# Side-chain swaps in a minibinder against an Actinomycetes DUF222 domain-containing protein

Target sequence, possibly one domain of the full protein: MEPSGLGPAGDVALLAHMLRADRADVASYARVLTGTLAGALPEGMVEVEQRRGLADRMAGREGRAVALVVHGLDRELELREGARGMVEAQVRQVVRGVVISRKAVGIDEWLHALAEDLARIAARDAAARAALERFLGT

Starting minibinder, 64 residues: SDELVKRYFERKIREAKRLAKEYRKKAKESGGDKAYSLSAFVYALRKEVYKEKYKEFLEKIANA

Here is the predicted structure of the unmutated complex.
Amino acid sequence: MEPSGLGPAGDVALLAHMLRADRADVASYARVLTGTLAGALPEGMVEVEQRRGLADRMAGREGRAVALVVHGLDRELELREGARGMVEAQVRQVVRGVVISRKAVGIDEWLHALAEDLARIAARDAAARAALERFLGT
Amino acid sequence: SDELVKRYFERKIREAKRLAKEYRKKAKESGGDKAYSLSAFVYALRKEVYKEKYKEFLEKIANA
Repeated sequence: MEPSGLGPAGDVALLAHMLRADRADVASYARVLTGTLAGALPEGMVEVEQRRGLADRMAGREGRAVALVVHGLDRELELREGARGMVEAQVRQVVRGVVISRKAVGIDEWLHALAEDLARIAARDAAARAALERFLGT
Repeated sequence: SDELVKRYFERKIREAKRLAKEYRKKAKESGGDKAYSLSAFVYALRKEVYKEKYKEFLEKIANA
């Protein structure tokens, strides 16, 4: 629910700002996956691609996360910054290290795919299961 | 206004937390139903992502 405290024109502008602020973004997902959720993910499962311009490199600054890939059990789950700052989600099927198909998906489908892979890992790894349970209790 | 955006993020975080807890409870009561368990994870993850975005927003307005 998004009640208005402004007139009609102000309501539309505020709502548009909130919707843009509510959009998924790679950096936020990367921070959660490499921070809060890190214990449930095997070493190396999450890779983050950062973009550093020349000025960033010369100043020693870390760049901005522009893509992340979660290496699931038999697929890769990618989030990537696309045109106009929109996040693009993709699921890629991988056989013996080779991508054999890819499908653009919505963020909800991507999240469910991630949850499925984490559940499969937790079924076989007690430490991952414990970390996932801790995450769910937060 | 900044205050309206703050309340928006706080509401989204609260809603995601509530749903995560609700689905986790349903998963336990059902003996580990897969669909409830997956939903609990999705909402817990969305909650944490909203918290990160809220932190980013607060940093931006503090530096403005």

The binder meets the target with two helices. Helix 1 lies against target L14, H17, M18, A21 and D22. Helix 2 crosses a hydrophobic surface that includes target V32, L37, L111, L114, L118, L132 and F135, bordered by polar residues such as D25, S28, R31, D108, H112 and E116.

All structures and effects on binding here are computed, not measured. Each variant makes one swap in the parent, meaning the best design up to that point, and is compared with it.

## E48I

E48I, in binder helix 2, is predicted to weaken binding sharply. The glutamate lies against target V32, T36 and F135; isoleucine keeps V32 and F135 but lets go of T36. Binder R46 also loses target L111, and binder E52 its packing against target R31. Hydrophobic neighbours do not necessarily call for a hydrophobic residue: glutamate can rest its methylenes on them while keeping a polar tip in water, which isoleucine cannot do.

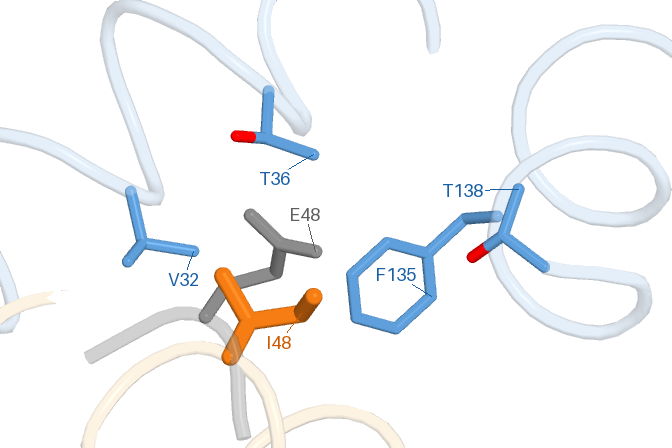
E48I, with the old side chain in gray, the new one in orange, and target V32, T36, F135 and T138 in blue. Throughout, dashed lines are the polar contacts of just the one model drawn; a bond that most other predictions lack is treated as absent in the text.

## E52N

With E52N, one turn further along, predicted affinity is lower. Glutamate touches target S28 and R31, whereas asparagine reaches only R31. Elsewhere, binder Y8 gains a hydrogen bond to the backbone of target M18, and binder R46 loses target L111. Giving up the serine contact and removing a negative charge beside an arginine are plausible costs.

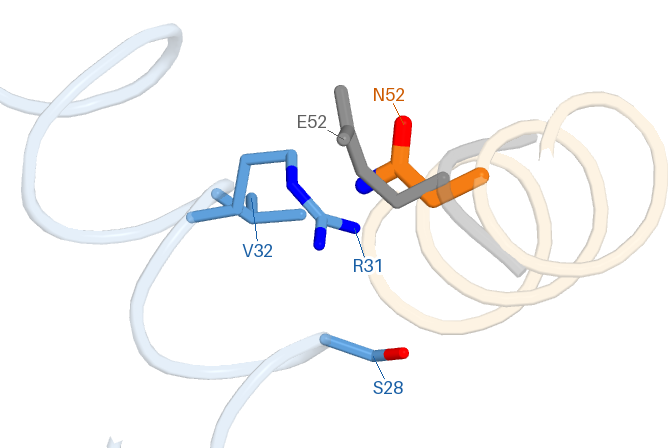
E52N beside target S28, R31 and V32.

## E48D

E48D underperforms the parent in silico. Aspartate preserves the charge but is one methylene shorter, and it holds on to target V32 while losing T36 and F135. Charge alone apparently does not satisfy this position, although the penalty is smaller than with isoleucine.

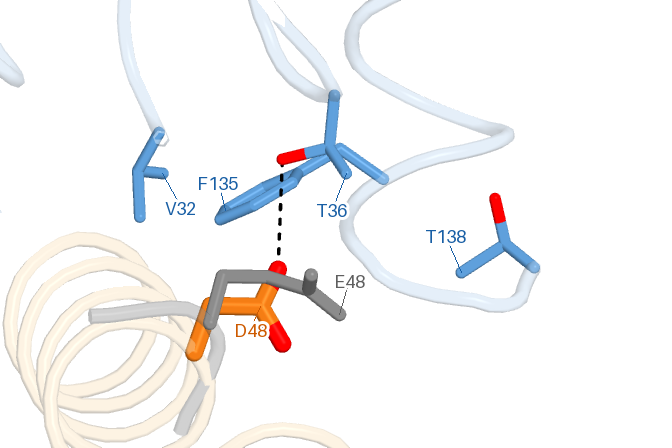
E48D with target V32, T36, F135 and T138.

## E48N

E48N leaves predicted affinity about the same, so the starting design remains the parent. Asparagine touches target V32 and F135 but not T36, and binder R46 again loses target L111. Isoleucine shares those losses, so they are unlikely to explain its large penalty. A reading that fits all three swaps is that position 48 prefers a polar side chain that still reaches target F135.

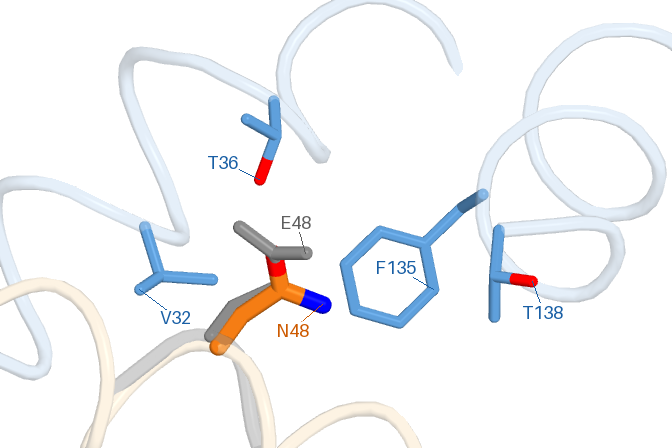
E48N near target V32, T36, F135 and T138.

## E52D

E52D is predicted to strengthen binding, and this variant becomes the parent. Aspartate keeps the contacts with target S28 and R31, adding a hydrogen bond to the serine and a salt bridge to the arginine. The shorter side chain seems to put its carboxylate where both partners can use it. Asparagine, similar in length but neutral, makes neither bond, which suggests that charge and length matter together.

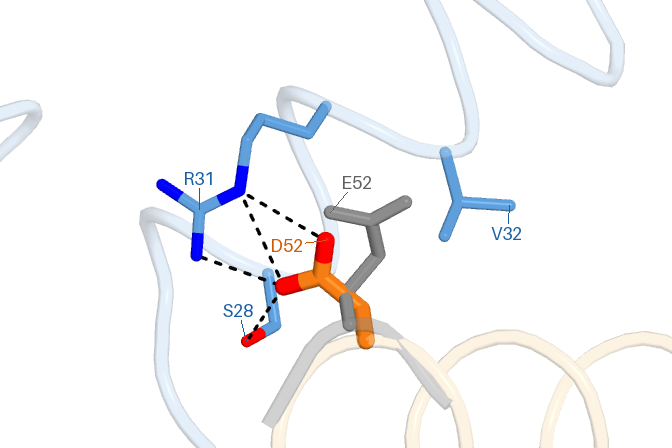
E52D with target S28, R31 and V32.

## Y8W

Y8W, in helix 1, performs on a par with the parent in silico and is not kept. Both rings rest on target M18 and A21. Tyrosine also hydrogen-bonds to target D22, while tryptophan simply leans against it. The larger ring may make up for the missing bond.

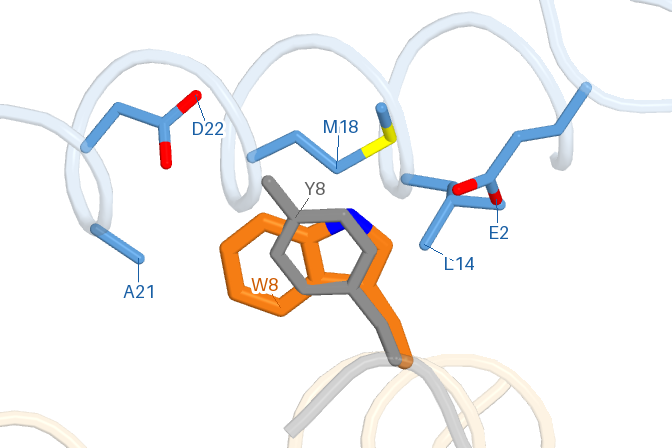
Y8W among target L14, M18, A21 and D22.

## E56W

Swapping in tryptophan late in helix 2, E56W, makes no appreciable difference to predicted affinity. The glutamate sits near the like charge of target D25. Tryptophan removes that pairing and lies against target R31, but binder K47 loses a hydrogen bond to target T138. These changes may cancel, or each may be minor. E56 stays.

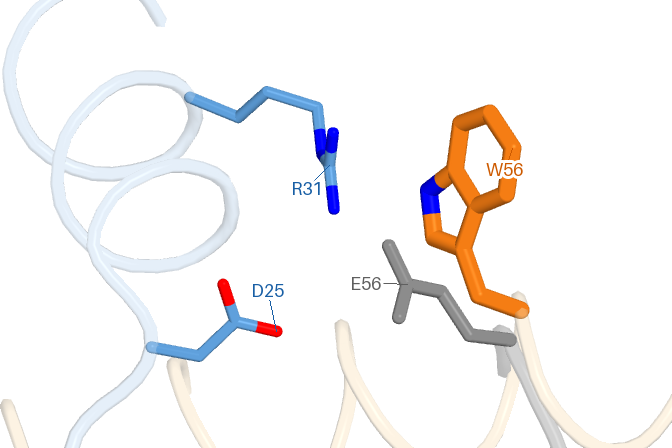
E56W beside target D25 and R31.

## Y50R

Y50R underperforms the parent by a wide margin in silico. The helix 2 tyrosine hydrogen-bonds to target D22, and on paper arginine could offer that aspartate a salt bridge. However, the variant cannot be placed reliably on the target, so there are no new contacts to interpret. The rigid ring may position its hydroxyl, or support the binder's own structure, in a way that flexible arginine does not.

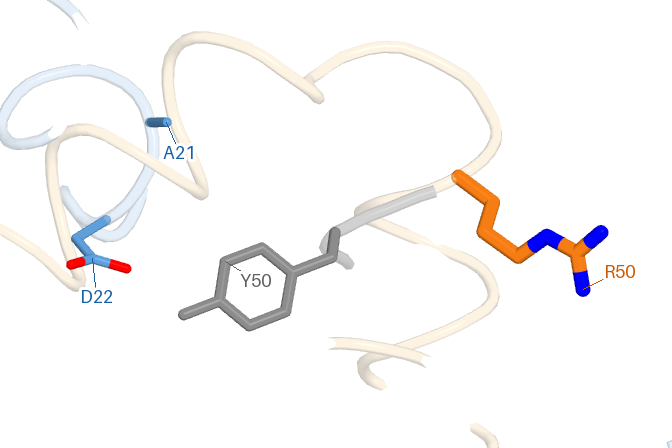
Y50R laid onto the parent's pose, with target A21 and D22.

## F41N

For F41N, predicted affinity is much lower. This helix 2 phenylalanine fills a pocket formed by target L37, L114, A115, L118, L132 and F135. Asparagine abandons all of them and touches only target L136. The disturbance spreads: binder L45 loses target Y29 and V32, and binder R24 loses a salt bridge to target E133. A small polar residue probably leaves the pocket empty and lets the helix shift.

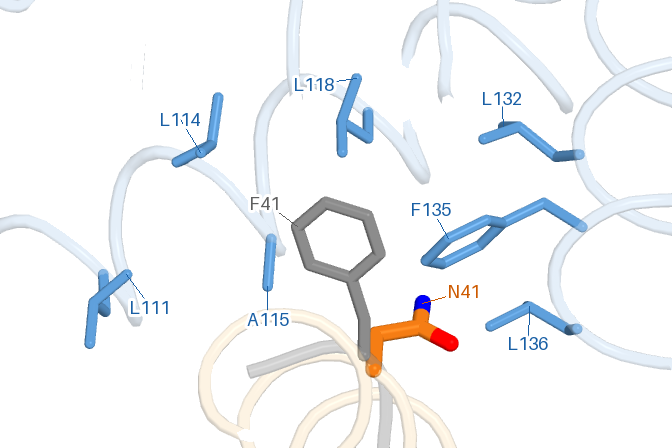
F41N among target L114, A115, L118, L132, F135 and L136.

## V5T

V5T, near the start of helix 1, outperforms the parent in silico and is carried forward with E52D. Valine merely rests against target H17. Threonine has nearly the same shape, but its hydroxyl hydrogen-bonds to the histidine, and the backbone of binder S1 now does so too. These bonds appear to outweigh the loss of the salt bridge from binder R24 to target E133, and of packing by binder L45 and K53 against target Y29 and A21, respectively.

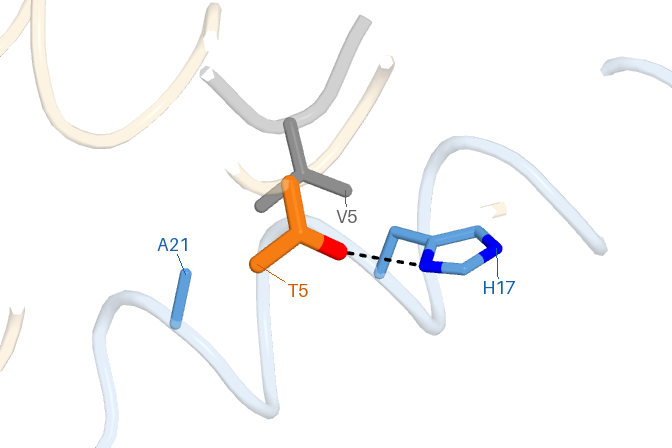
V5T with target H17 and A21.

## R11D

R11D reverses a charge in helix 1, and predicted affinity is essentially unchanged. Neither residue holds a lasting contact with the target. Further away, binder K53 trades its hydrogen bond to the backbone of target R23 for a salt bridge with D25 and contact with S28, and binder E56 is no longer close to target D25. The reshuffle brings no net gain, and R11 stays.

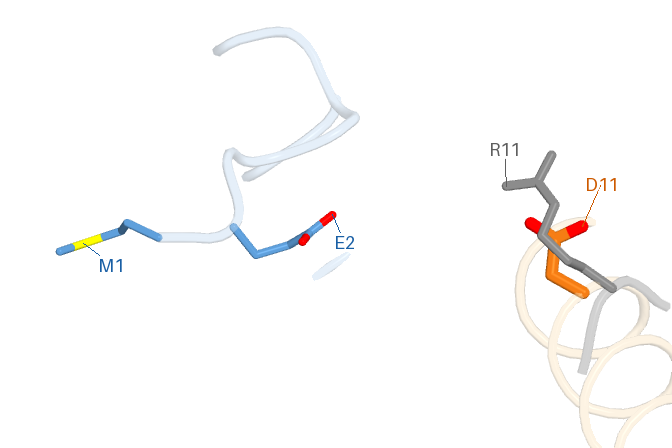
R11D with target M1 and E2.

## D33N

D33N is predicted neither to strengthen nor to weaken binding, and is left out. The position lies in the loop between the binder's helices, where neither aspartate nor asparagine engages the target consistently. Its charge presumably matters little to the interface.

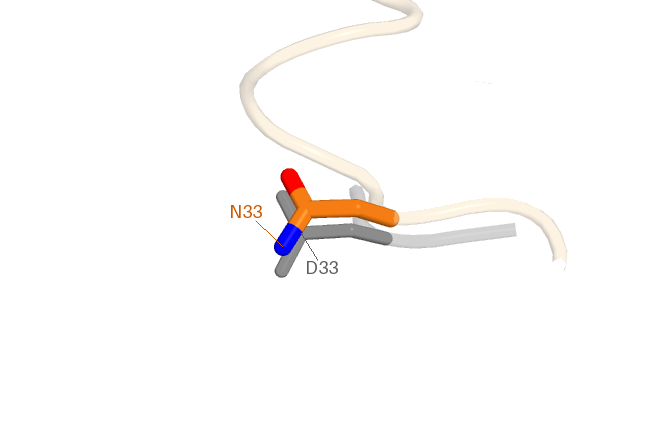
D33N, with no target residue close enough to be drawn.

## L4A

Trimming helix 1 with L4A gives about the same predicted affinity, so the parent keeps its leucine. That leucine only grazes target L14 and H17 in this parent. Alanine sits against H17 and hydrogen-bonds to it through the backbone, while binder T5 also settles against the histidine. Bulk at position 4 seems dispensable.

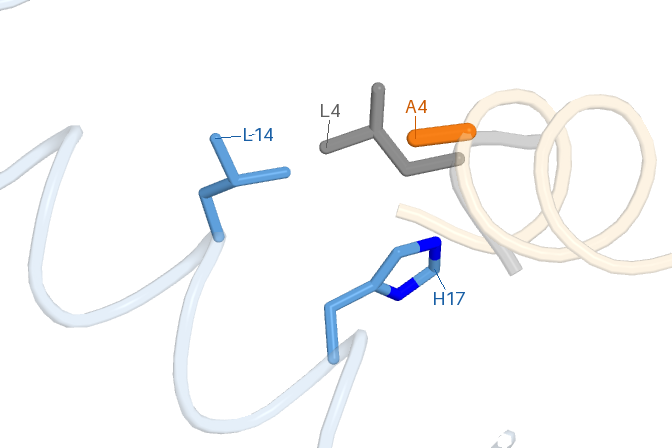
L4A beside target L14 and H17.

## L38E

With L38E, early in helix 2, predicted affinity is higher, and the parent becomes V5T+L38E+E52D. Leucine lies against target A115 and E116. Glutamate keeps the A115 contact and adds a hydrogen bond to target H112. It also brings a negative charge near target E116, but binder K34 now touches E116 and forms a salt bridge with it, which may offset the repulsion. Binder T5 gains packing against target H17 as well. This rim of the hydrophobic surface seems to suit a nonpolar stem with a polar tip.

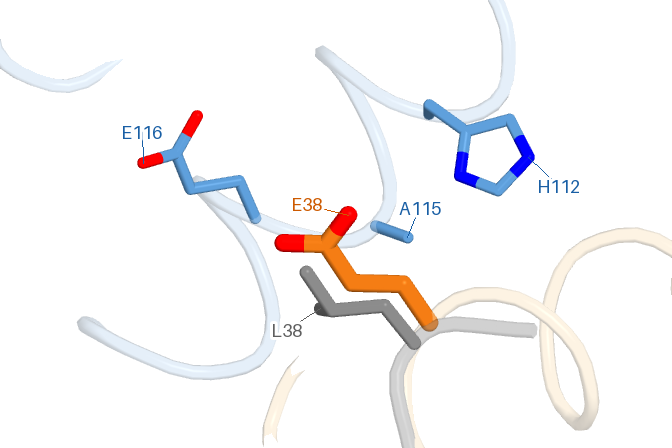
L38E with target H112, A115 and E116.

## S39F

S39F, at the next position, roughly matches the parent in silico and is not adopted. Serine just brushes target H112, while phenylalanine makes fuller contact with it. Added surface at this edge evidently earns little, perhaps because much of the ring would remain in water.

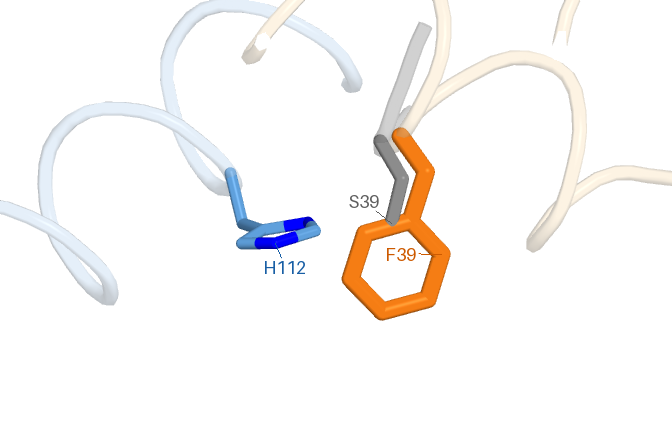
S39F beside target H112.

## V42T

After V42T, predicted affinity holds steady, and valine is retained. Both side chains sit against target L111 and H112, so their shared branched shape seems sufficient. Compare V5T: the chemical change is identical, but here the hydroxyl finds no hydrogen-bond partner on the target.

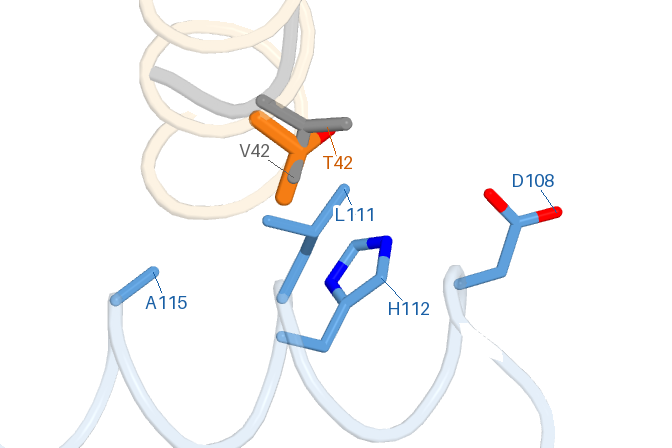
V42T among target D108, L111, H112 and A115.

## F41R

F41R is predicted to weaken binding severely. Phenylalanine occupies the pocket lined by target L37, L114, A115, L118, L132 and F135, whereas the arginine variant yields no trustworthy bound arrangement. Burying a charge among those residues would probably be costly. Together with F41N, this suggests that polar side chains, short or long, are poor substitutes for the ring.

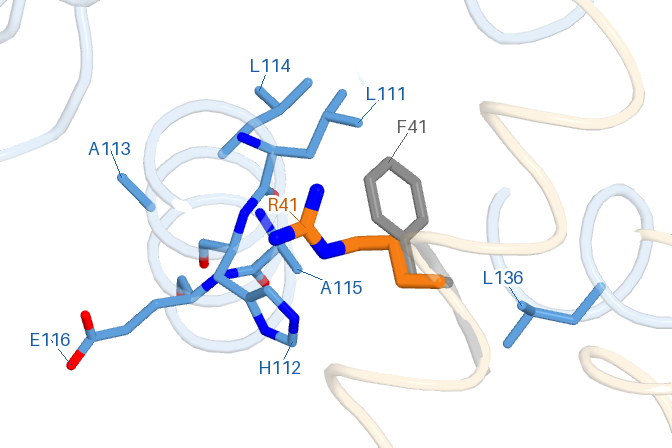
F41R laid onto the parent's pose, with target L111, L114, A115 and L136 among the residues drawn.

## V49F

V49F heavily underperforms the parent in silico and is dropped. The helix 2 valine touches only target Y29, while phenylalanine reaches A24, D25, S28 and Y29. Binder K53 gains a salt bridge to target D25 but loses its hydrogen bond to the backbone of target A21, and binder E56 loses its salt bridge to target R31. The extra contacts may reflect crowding, with the ring pushing neighbouring interactions out of place.

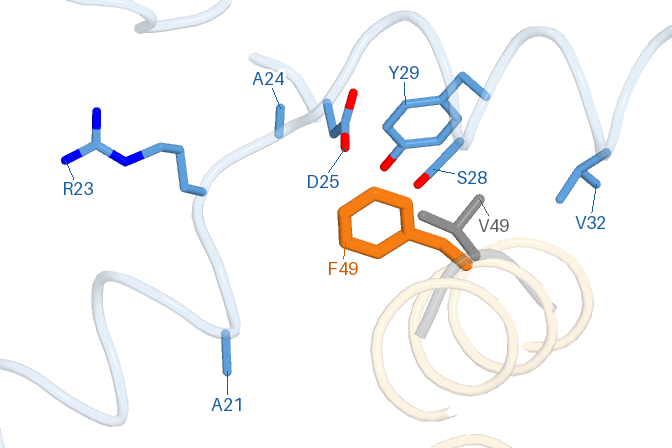
V49F among target A21, A24, D25, S28 and Y29.

## The best design: V5T+L38E+E52D

Final sequence: SDELTKRYFERKIREAKRLAKEYRKKAKESGGDKAYSESAFVYALRKEVYKDKYKEFLEKIANA

This design far outperforms the starting one in silico, and its interface is predicted with confidence. Each retained swap adds polar bonding at a position that already touches the target, while the central hydrophobic residues stay as they are.

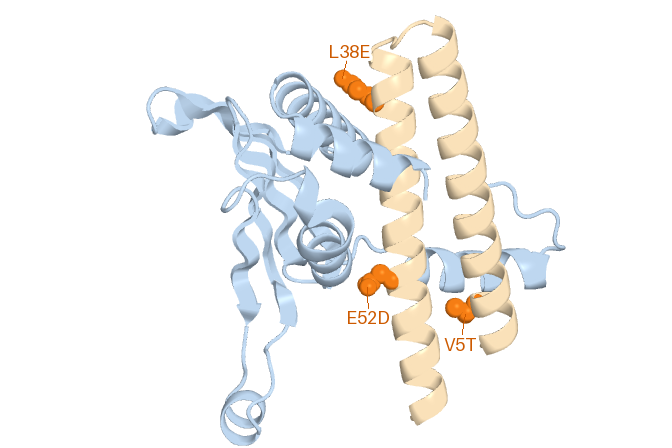
The final complex, with the target in pale blue, the binder in pale orange, and the side chains from V5T+L38E+E52D as orange spheres.

## What this target wants from a binder

The predictions favor a hydrophobic centre on binder helix 2, anchored by F41 in the pocket around target L114, L118 and F135. Binder V42, A44 and L45 extend that patch, though the last two are untested. Position 42 accepts valine or threonine, position 49 prefers compact valine to a bulky ring, and position 50 prefers tyrosine to arginine opposite target D22. Position 48 does best with glutamate or asparagine, polar residues that still reach target F135.

Around that centre, they favor polar groups matched to specific partners: threonine at binder position 5 for target H17, glutamate at 38 for target H112, and aspartate at 52 for target S28 and R31. The swaps tried at binder positions 4, 8, 11, 33, 39 and 56 change predicted affinity little.

The predictions argue most strongly against polar or charged residues at binder position 41, isoleucine at 48, phenylalanine at 49 and arginine at 50. They also disfavor aspartate at 48 and asparagine at 52.